# Side-chain changes in a minibinder against Agaricus bisporus lectin

The target is Agaricus bisporus lectin: MSYTIRVTLVNPGAFQNVEKTVWHYANGGTWTEEPNGVFVLRMNGSGTSGTLRFKDSFSGEAFLAAFGVHNYKRWCDIIPDLAENDTGADIHPTYYQSGKRDNMLWQQAANIEKTDAKRVNRISIKYTVAEGNNLAATLTILRL

The starting binder is: DDDIKYFKVSYNEDDNSVYVEIVKLKKDDGKPPKISIQFPGGNGKLTEKQLKAILKAAKKFLK

All structures and binding outcomes here are computational predictions, and none has been measured.

## Leu51→Lys

The starting binder, our first parent, has no reliably modelled placement on the target, so its helix residue Leu51 has no known partners. As long as Leu51→Lys is included, the binder is predicted to track the parent closely. The lysine finds no consistent contact with the target, and the parent stays.

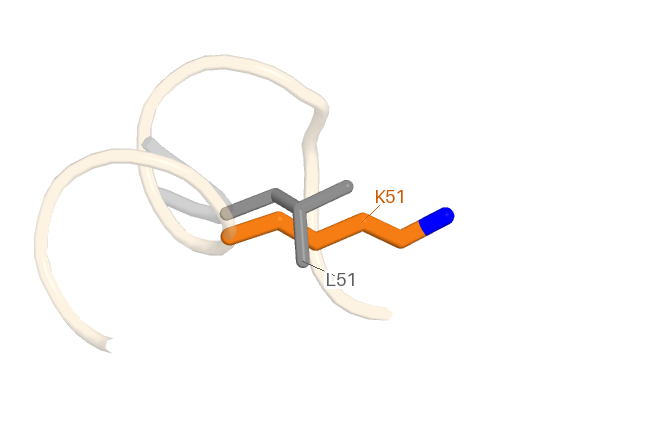
Leu51→Lys, with the old side chain gray and the new one orange; target residues, blue in these close-ups, are too distant to be drawn. Dashes in these pictures mark polar contacts in a single prediction; some don't hold up in repeat predictions, and the text doesn't count them.

## Lys56→Tyr

The contacts of Lys56, also in the binder's helix, are equally uncertain. For Lys56→Tyr, the prediction is essentially no change from the parent. The tyrosine rests against the target's Asp90, but that contact apparently adds too little to matter, and the parent stays.

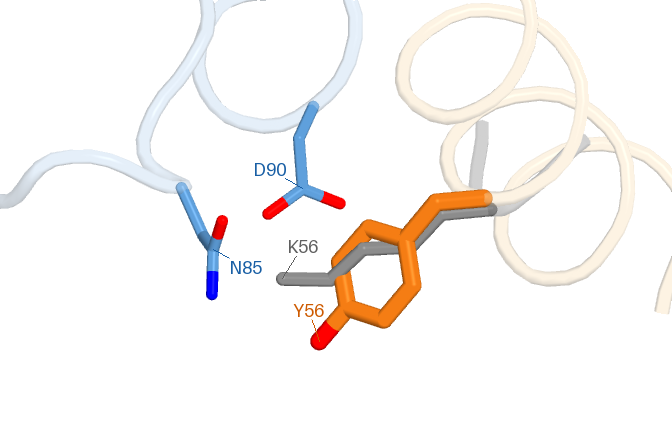
Lys56→Tyr, with the target's Asn85 and Asp90.

## Ile37→Lys

Ile37 lies in the binder's third strand, with no dependable contacts yet. Once Ile37→Lys is introduced, the design becomes a weaker binder in the model. Its placement remains uncertain, so contacts cannot explain the loss. The isoleucine is kept.

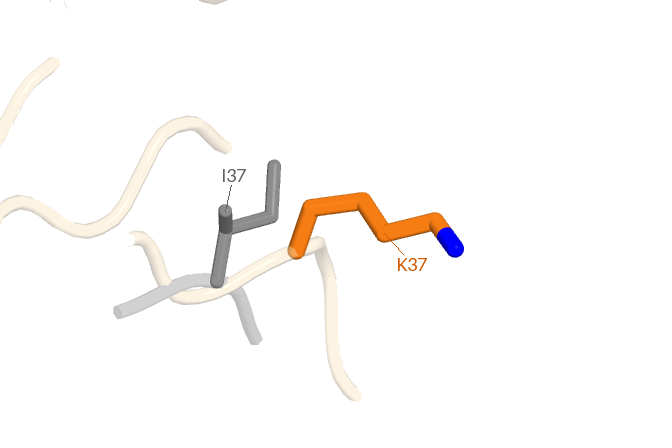
Ile37→Lys, with the old binder laid onto the new pose and no target residue close enough to draw.

## Ser36→Ala

The neighboring Ser36 also has no partners that can be assigned. With Ser36→Ala, the binder likely ranks below the parent. Alanine removes a hydroxyl group, but neither model is settled enough to show whether that is the cause. The serine stays.

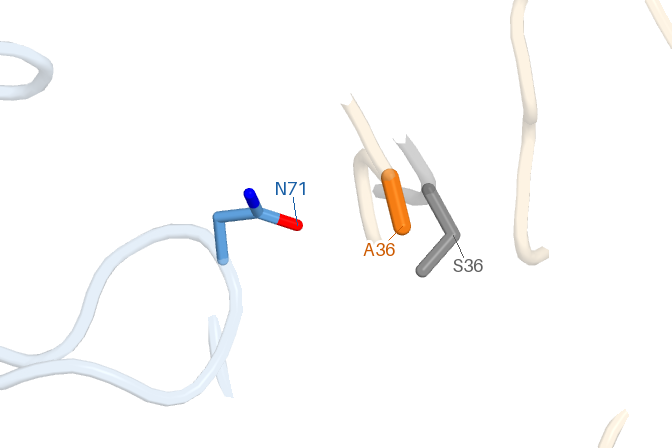
Ser36→Ala, with the old binder laid onto the new pose and the target's Asn71 drawn.

## Ile35→Leu

Ile35 belongs to the same strand, and its contacts too are unresolved. Predicted binding after Ile35→Leu is far better than that of the parent. The binder now has a defined placement, with Leu35 nestled against the target's Trp23, Ala89 and His92. Leucine is the same size as isoleucine but branches farther from the backbone, which probably fits this largely nonpolar patch better. This variant becomes the parent.

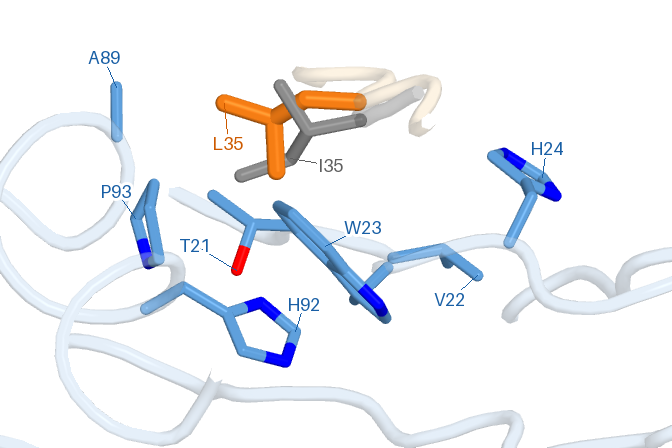
Ile35→Leu, with target residues including Trp23, Ala89, His92 and Pro93.

## Gln38→Tyr and Lys56→Arg

The binder's Gln38 lies against the target's Lys20, and their backbones are hydrogen bonded. Lys56 contacts the target's Asp90 and forms a salt bridge with it. If the binder takes on Gln38→Tyr and Lys56→Arg, its engagement with the target will likely be impaired.

Tyr38 keeps the glutamine's contacts, while Arg56 keeps the salt bridge and hydrogen bonds to the backbone of the target's Asn85. Elsewhere, the binder's Pro33 reaches the target's Tyr25, but Leu35 loses the target's Trp23 and Ser36 no longer rests on its His24. That loosened packing may explain the result, though neither change can be singled out. Both are dropped.

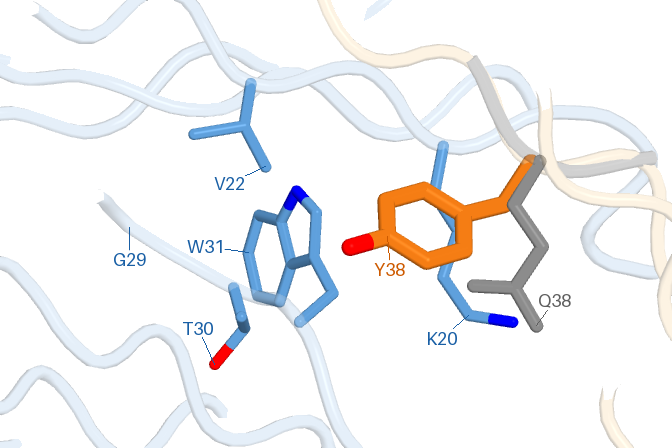
Gln38→Tyr, with target residues including Lys20, Val22 and Trp31.

## Pro33→Ile and Phe61→Val

Pro33, in the binder's third strand, makes no lasting target contact, while Phe61 in its helix leans on the target's Trp23. As long as Pro33→Ile and Phe61→Val are included, the binder is expected to outbind the parent.

Ile33 now meets the target's Trp23 and Tyr25. Val61 sits against the target's Pro93, and its backbone hydrogen bonds to the target's Gln97. The binder's Leu35 and Lys60 also reach Pro93, although Ser36 loses its packing with the target's His24. Isoleucine may cover the aromatic rings while the smaller valine lets the helix settle, but the credit belongs to the pair. Both are carried forward.

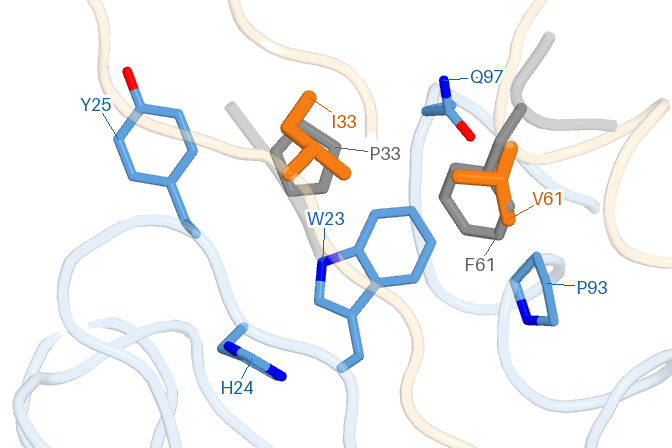
Pro33→Ile and Phe61→Val, with the old binder laid onto the new pose and the target's Trp23, His24, Tyr25, Pro93 and Gln97 drawn.

## Gln38→Glu

The binder's Gln38 still touches the target's Lys20 and pairs with its backbone. For Gln38→Glu, the computed result is about the same binding as the parent's. Glutamate keeps those contacts and adds a salt bridge to Lys20. The binder's Ser36 regains its packing with the target's His24, while Ile33 loses the target's Tyr25. An exposed charge pair may barely repay the cost of displacing water. The parent stays.

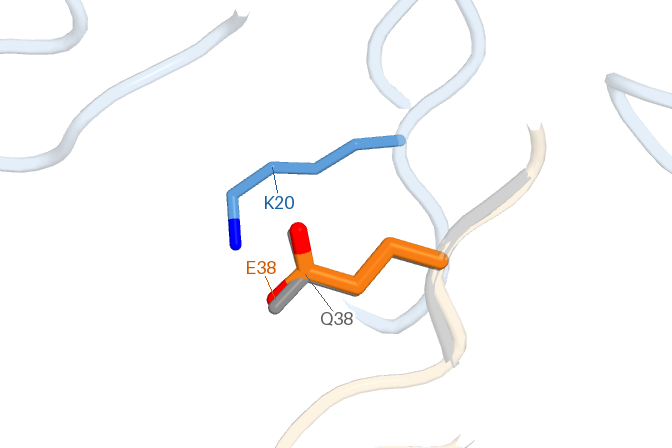
Gln38→Glu, with the target's Lys20.

## Lys60→Leu

Lys60, in the binder's helix, forms a salt bridge with the target's Asp90, hydrogen bonds to that residue's backbone, and lies along the target's Pro93 and Thr94. Once Lys60→Leu is introduced, the design becomes a tighter binder by prediction.

Leu60 gives up the lysine's polar bonds but fits against Asp90 and Pro93, and its backbone hydrogen bonds to the target's Gln97. Nonpolar cover for the proline ring seems to be worth more here than a charge pair. This variant is the new parent.

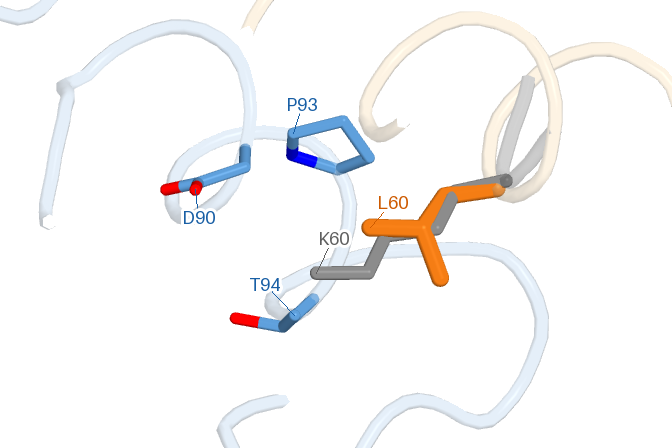
Lys60→Leu, with the target's Asp90, Pro93 and Thr94.

## Ser36→His and Ala57→Trp

The binder's Ser36 pairs with the backbone of the target's Val22, and both touches and hydrogen bonds to its His24. Ala57, in the helix, sits against the target's Ala89. With Ser36→His and Ala57→Trp, the binder likely ranks far below the parent.

The model can no longer place the binder reliably. Both changes put rings where small side chains fitted, so crowding is plausible, but either could be responsible. Neither is kept.

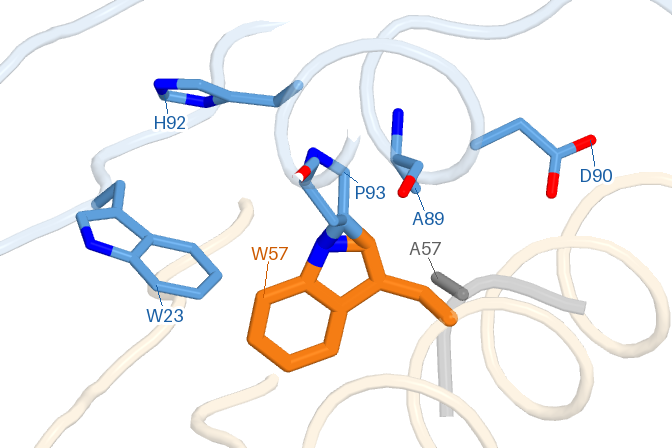
Ala57→Trp, with the target's Trp23, Ala89, Asp90, His92 and Pro93.

## Val61→Ser and Lys63→Tyr

The binder's Val61 contacts the target's Pro93 and bonds through its backbone to Gln97, a target residue that the terminal Lys63 only grazes. Modelled binding after Val61→Ser and Lys63→Tyr is worse than that of the parent.

Ser61 touches the target's Trp23 in place of the valine's partners, and Tyr63 finds no stable partner. Losing nonpolar contact with Pro93 is a reasonable explanation, though the tyrosine may contribute. The parent stays.

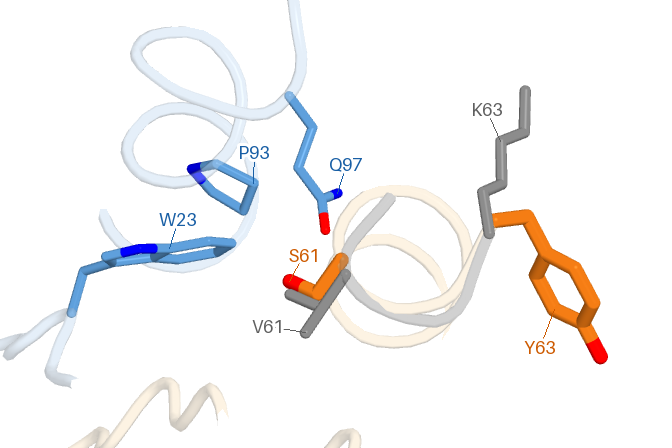
Val61→Ser and Lys63→Tyr, with the target's Trp23, Pro93 and Gln97.

## Lys34→Arg

Lys34, in the binder's third strand, lies against the target's His24, with their backbones hydrogen bonded. If the binder takes on Lys34→Arg, its engagement with the target will likely suffer. Arginine retains the charge and the same contacts, so these do not explain the decline. The lysine is kept.

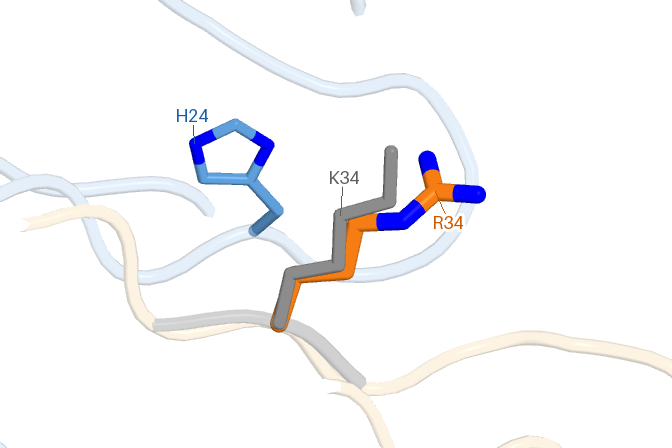
Lys34→Arg, with the target's His24.

## Lys31→Asp and Lys49→Thr

The binder's loop residue Lys31 just brushes the target's Tyr25, while Lys49 in the helix contacts the target's Glu84 and forms a salt bridge with it. As long as Lys31→Asp and Lys49→Thr are included, the binder is predicted to stay level with the parent.

Asp31 only skims the target's Tyr25 and Ala26, and Thr49 its Glu84 and Asn85. The lost salt bridge appears dispensable, unless one change offsets the other. The parent stays.

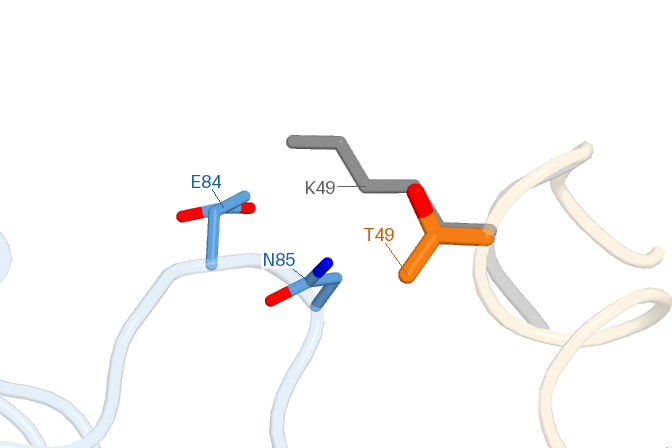
Lys49→Thr, with the target's Glu84 and Asn85.

## Gln38→Glu alongside Leu60

In the parent that now carries Leu60, Gln38 still rests on the target's Lys20 and pairs with its backbone. For Gln38→Glu in this setting, the prediction is a regression from the parent.

Glutamate again preserves those contacts and adds the salt bridge, so the contacts do not account for the loss. A change that is neutral in one parent need not be neutral in another. The glutamine stays.

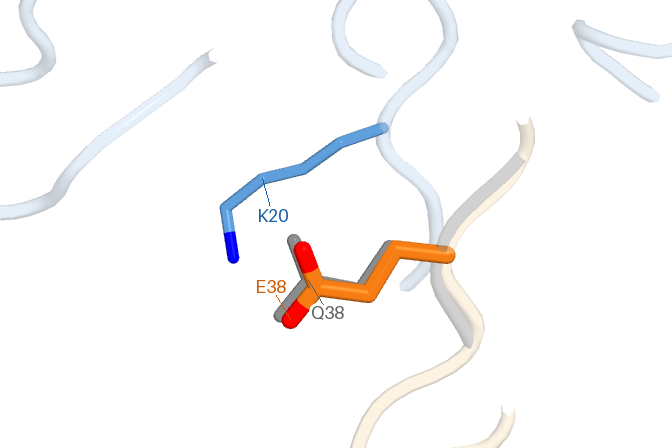
Gln38→Glu in the Leu60 background, with the target's Lys20.

## Tyr6→Thr

Tyr6 sits in the binder's first strand and has no persistent target contact. Once Tyr6→Thr is introduced, the design is expected to become a weaker binder. Threonine makes no such contact either, so any effect is probably indirect, perhaps through the binder's own fold. The tyrosine is retained.

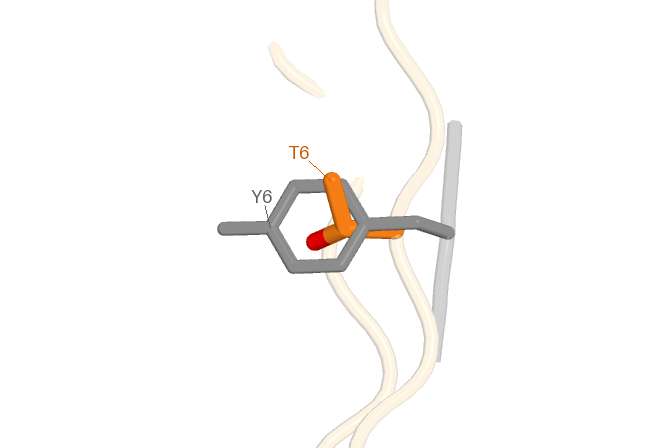
Tyr6→Thr, with no target residue near enough to draw.

## Phe39→His

Phe39, toward the end of the binder's third strand, lies against the target's Glu19. With Phe39→His, the binder likely ranks far below the parent. Histidine still touches Glu19, so the contacts alone give no reason. Its smaller, more polar ring may pack less well at the interface or within the binder. The phenylalanine stays.

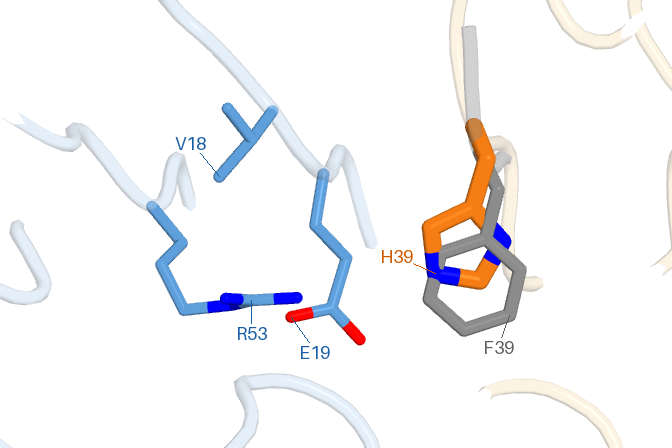
Phe39→His, with the target's Val18, Glu19 and Arg53.

## Lys24→Leu

Lys24 reaches from the binder's second strand to hydrogen bond with the target's Gln97. Computed binding after Lys24→Leu is far worse than that of the parent.

Leucine's side chain cannot make that bond and finds no lasting target contact. The binder's Leu60 also loses its backbone bond to Gln97, and Pro32 its packing with the target's Ala26. The lysine may therefore hold neighboring contacts in place, and it is kept.

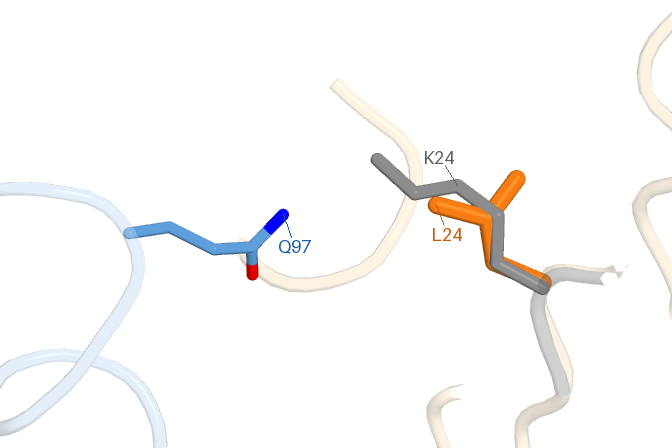
Lys24→Leu, with the target's Gln97.

## Lys56→Arg and Ala57→Arg

In the binder's helix, Lys56 touches the target's Asp90 and forms a salt bridge with it, while Ala57 sits against the target's Ala89. If the binder takes on Lys56→Arg and Ala57→Arg, its engagement with the target will likely be severely impaired.

Both arginines form salt bridges with Asp90, and Arg57 also rests on it and hydrogen bonds to its backbone. However, position 57 no longer meets Ala89, and the binder's Leu60 loses the target's Pro93 and Gln97. Added bulk may displace the helix, as suspected with Trp57, though neither position 57 change is tested alone. The parent stays.

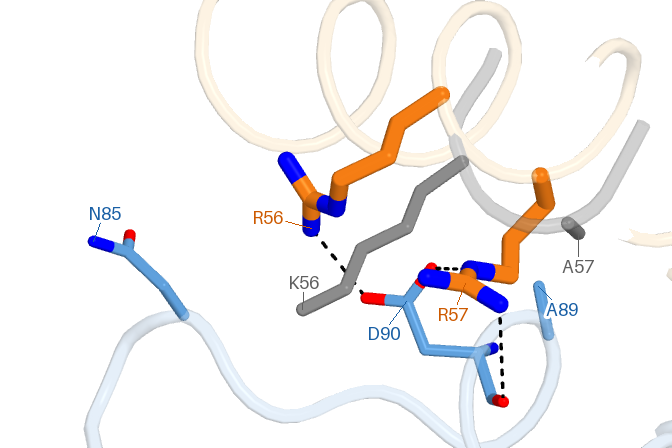
Lys56→Arg and Ala57→Arg, with the target's Asn85, Ala89 and Asp90.

## The resulting binder

The best design carries Pro33→Ile, Ile35→Leu, Lys60→Leu and Phe61→Val. It is predicted to bind far better than the starting binder, and its interface is modelled with confidence.

Its sequence is: DDDIKYFKVSYNEDDNSVYVEIVKLKKDDGKPIKLSIQFPGGNGKLTEKQLKAILKAAKLVLK

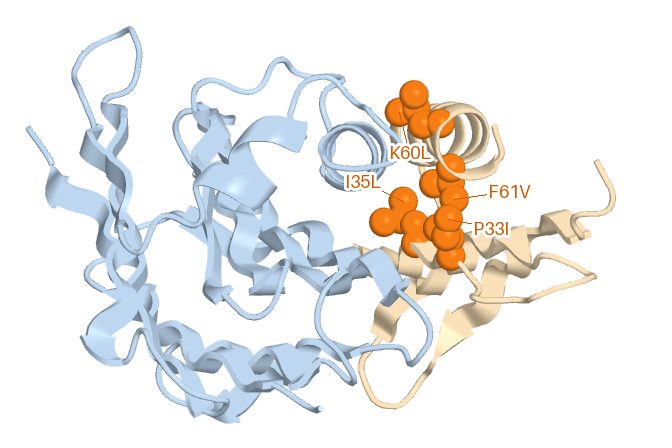
The whole final complex, with the target pale blue, the binder pale orange and side chains that differ from the start shown as orange spheres.

## What this target wants from a binder

The predictions favor a binder that pairs a strand with the target's own. Binder residues 32, 34, 36 and 38 make backbone hydrogen bonds with the target's Ala26, His24, Val22 and Lys20, respectively. Along this stretch, the models favor keeping Lys34, the small polar Ser36, the neutral Gln38, and the hydrophobic Ile37 and Phe39, both of which contact the target's Glu19.

They also favor medium-sized aliphatic side chains over the target's Trp23, Ala89, His92 and Pro93. The binder's Leu35 touches this whole patch and gives the largest predicted gain from a single change. Ile33 adds cover on Trp23, and Leu60 and Val61 on Pro93. Binder position 57, facing Ala89, seems best left small. Among polar contacts, the bond from the binder's Lys24 to the target's Gln97 looks especially worth preserving, while Lys56 provides a charged partner for the target's Asp90.

The models argue against bulky side chains at tight positions, and against replacing Phe39 or, probably, Val61 with polar residues. They also caution against discarding residues such as the binder's Tyr6 merely because these make no target contact. Extra salt bridges to the target's Lys20 or Asp90 bring no predicted gain in these variants, and are not worth the loss of close nonpolar packing.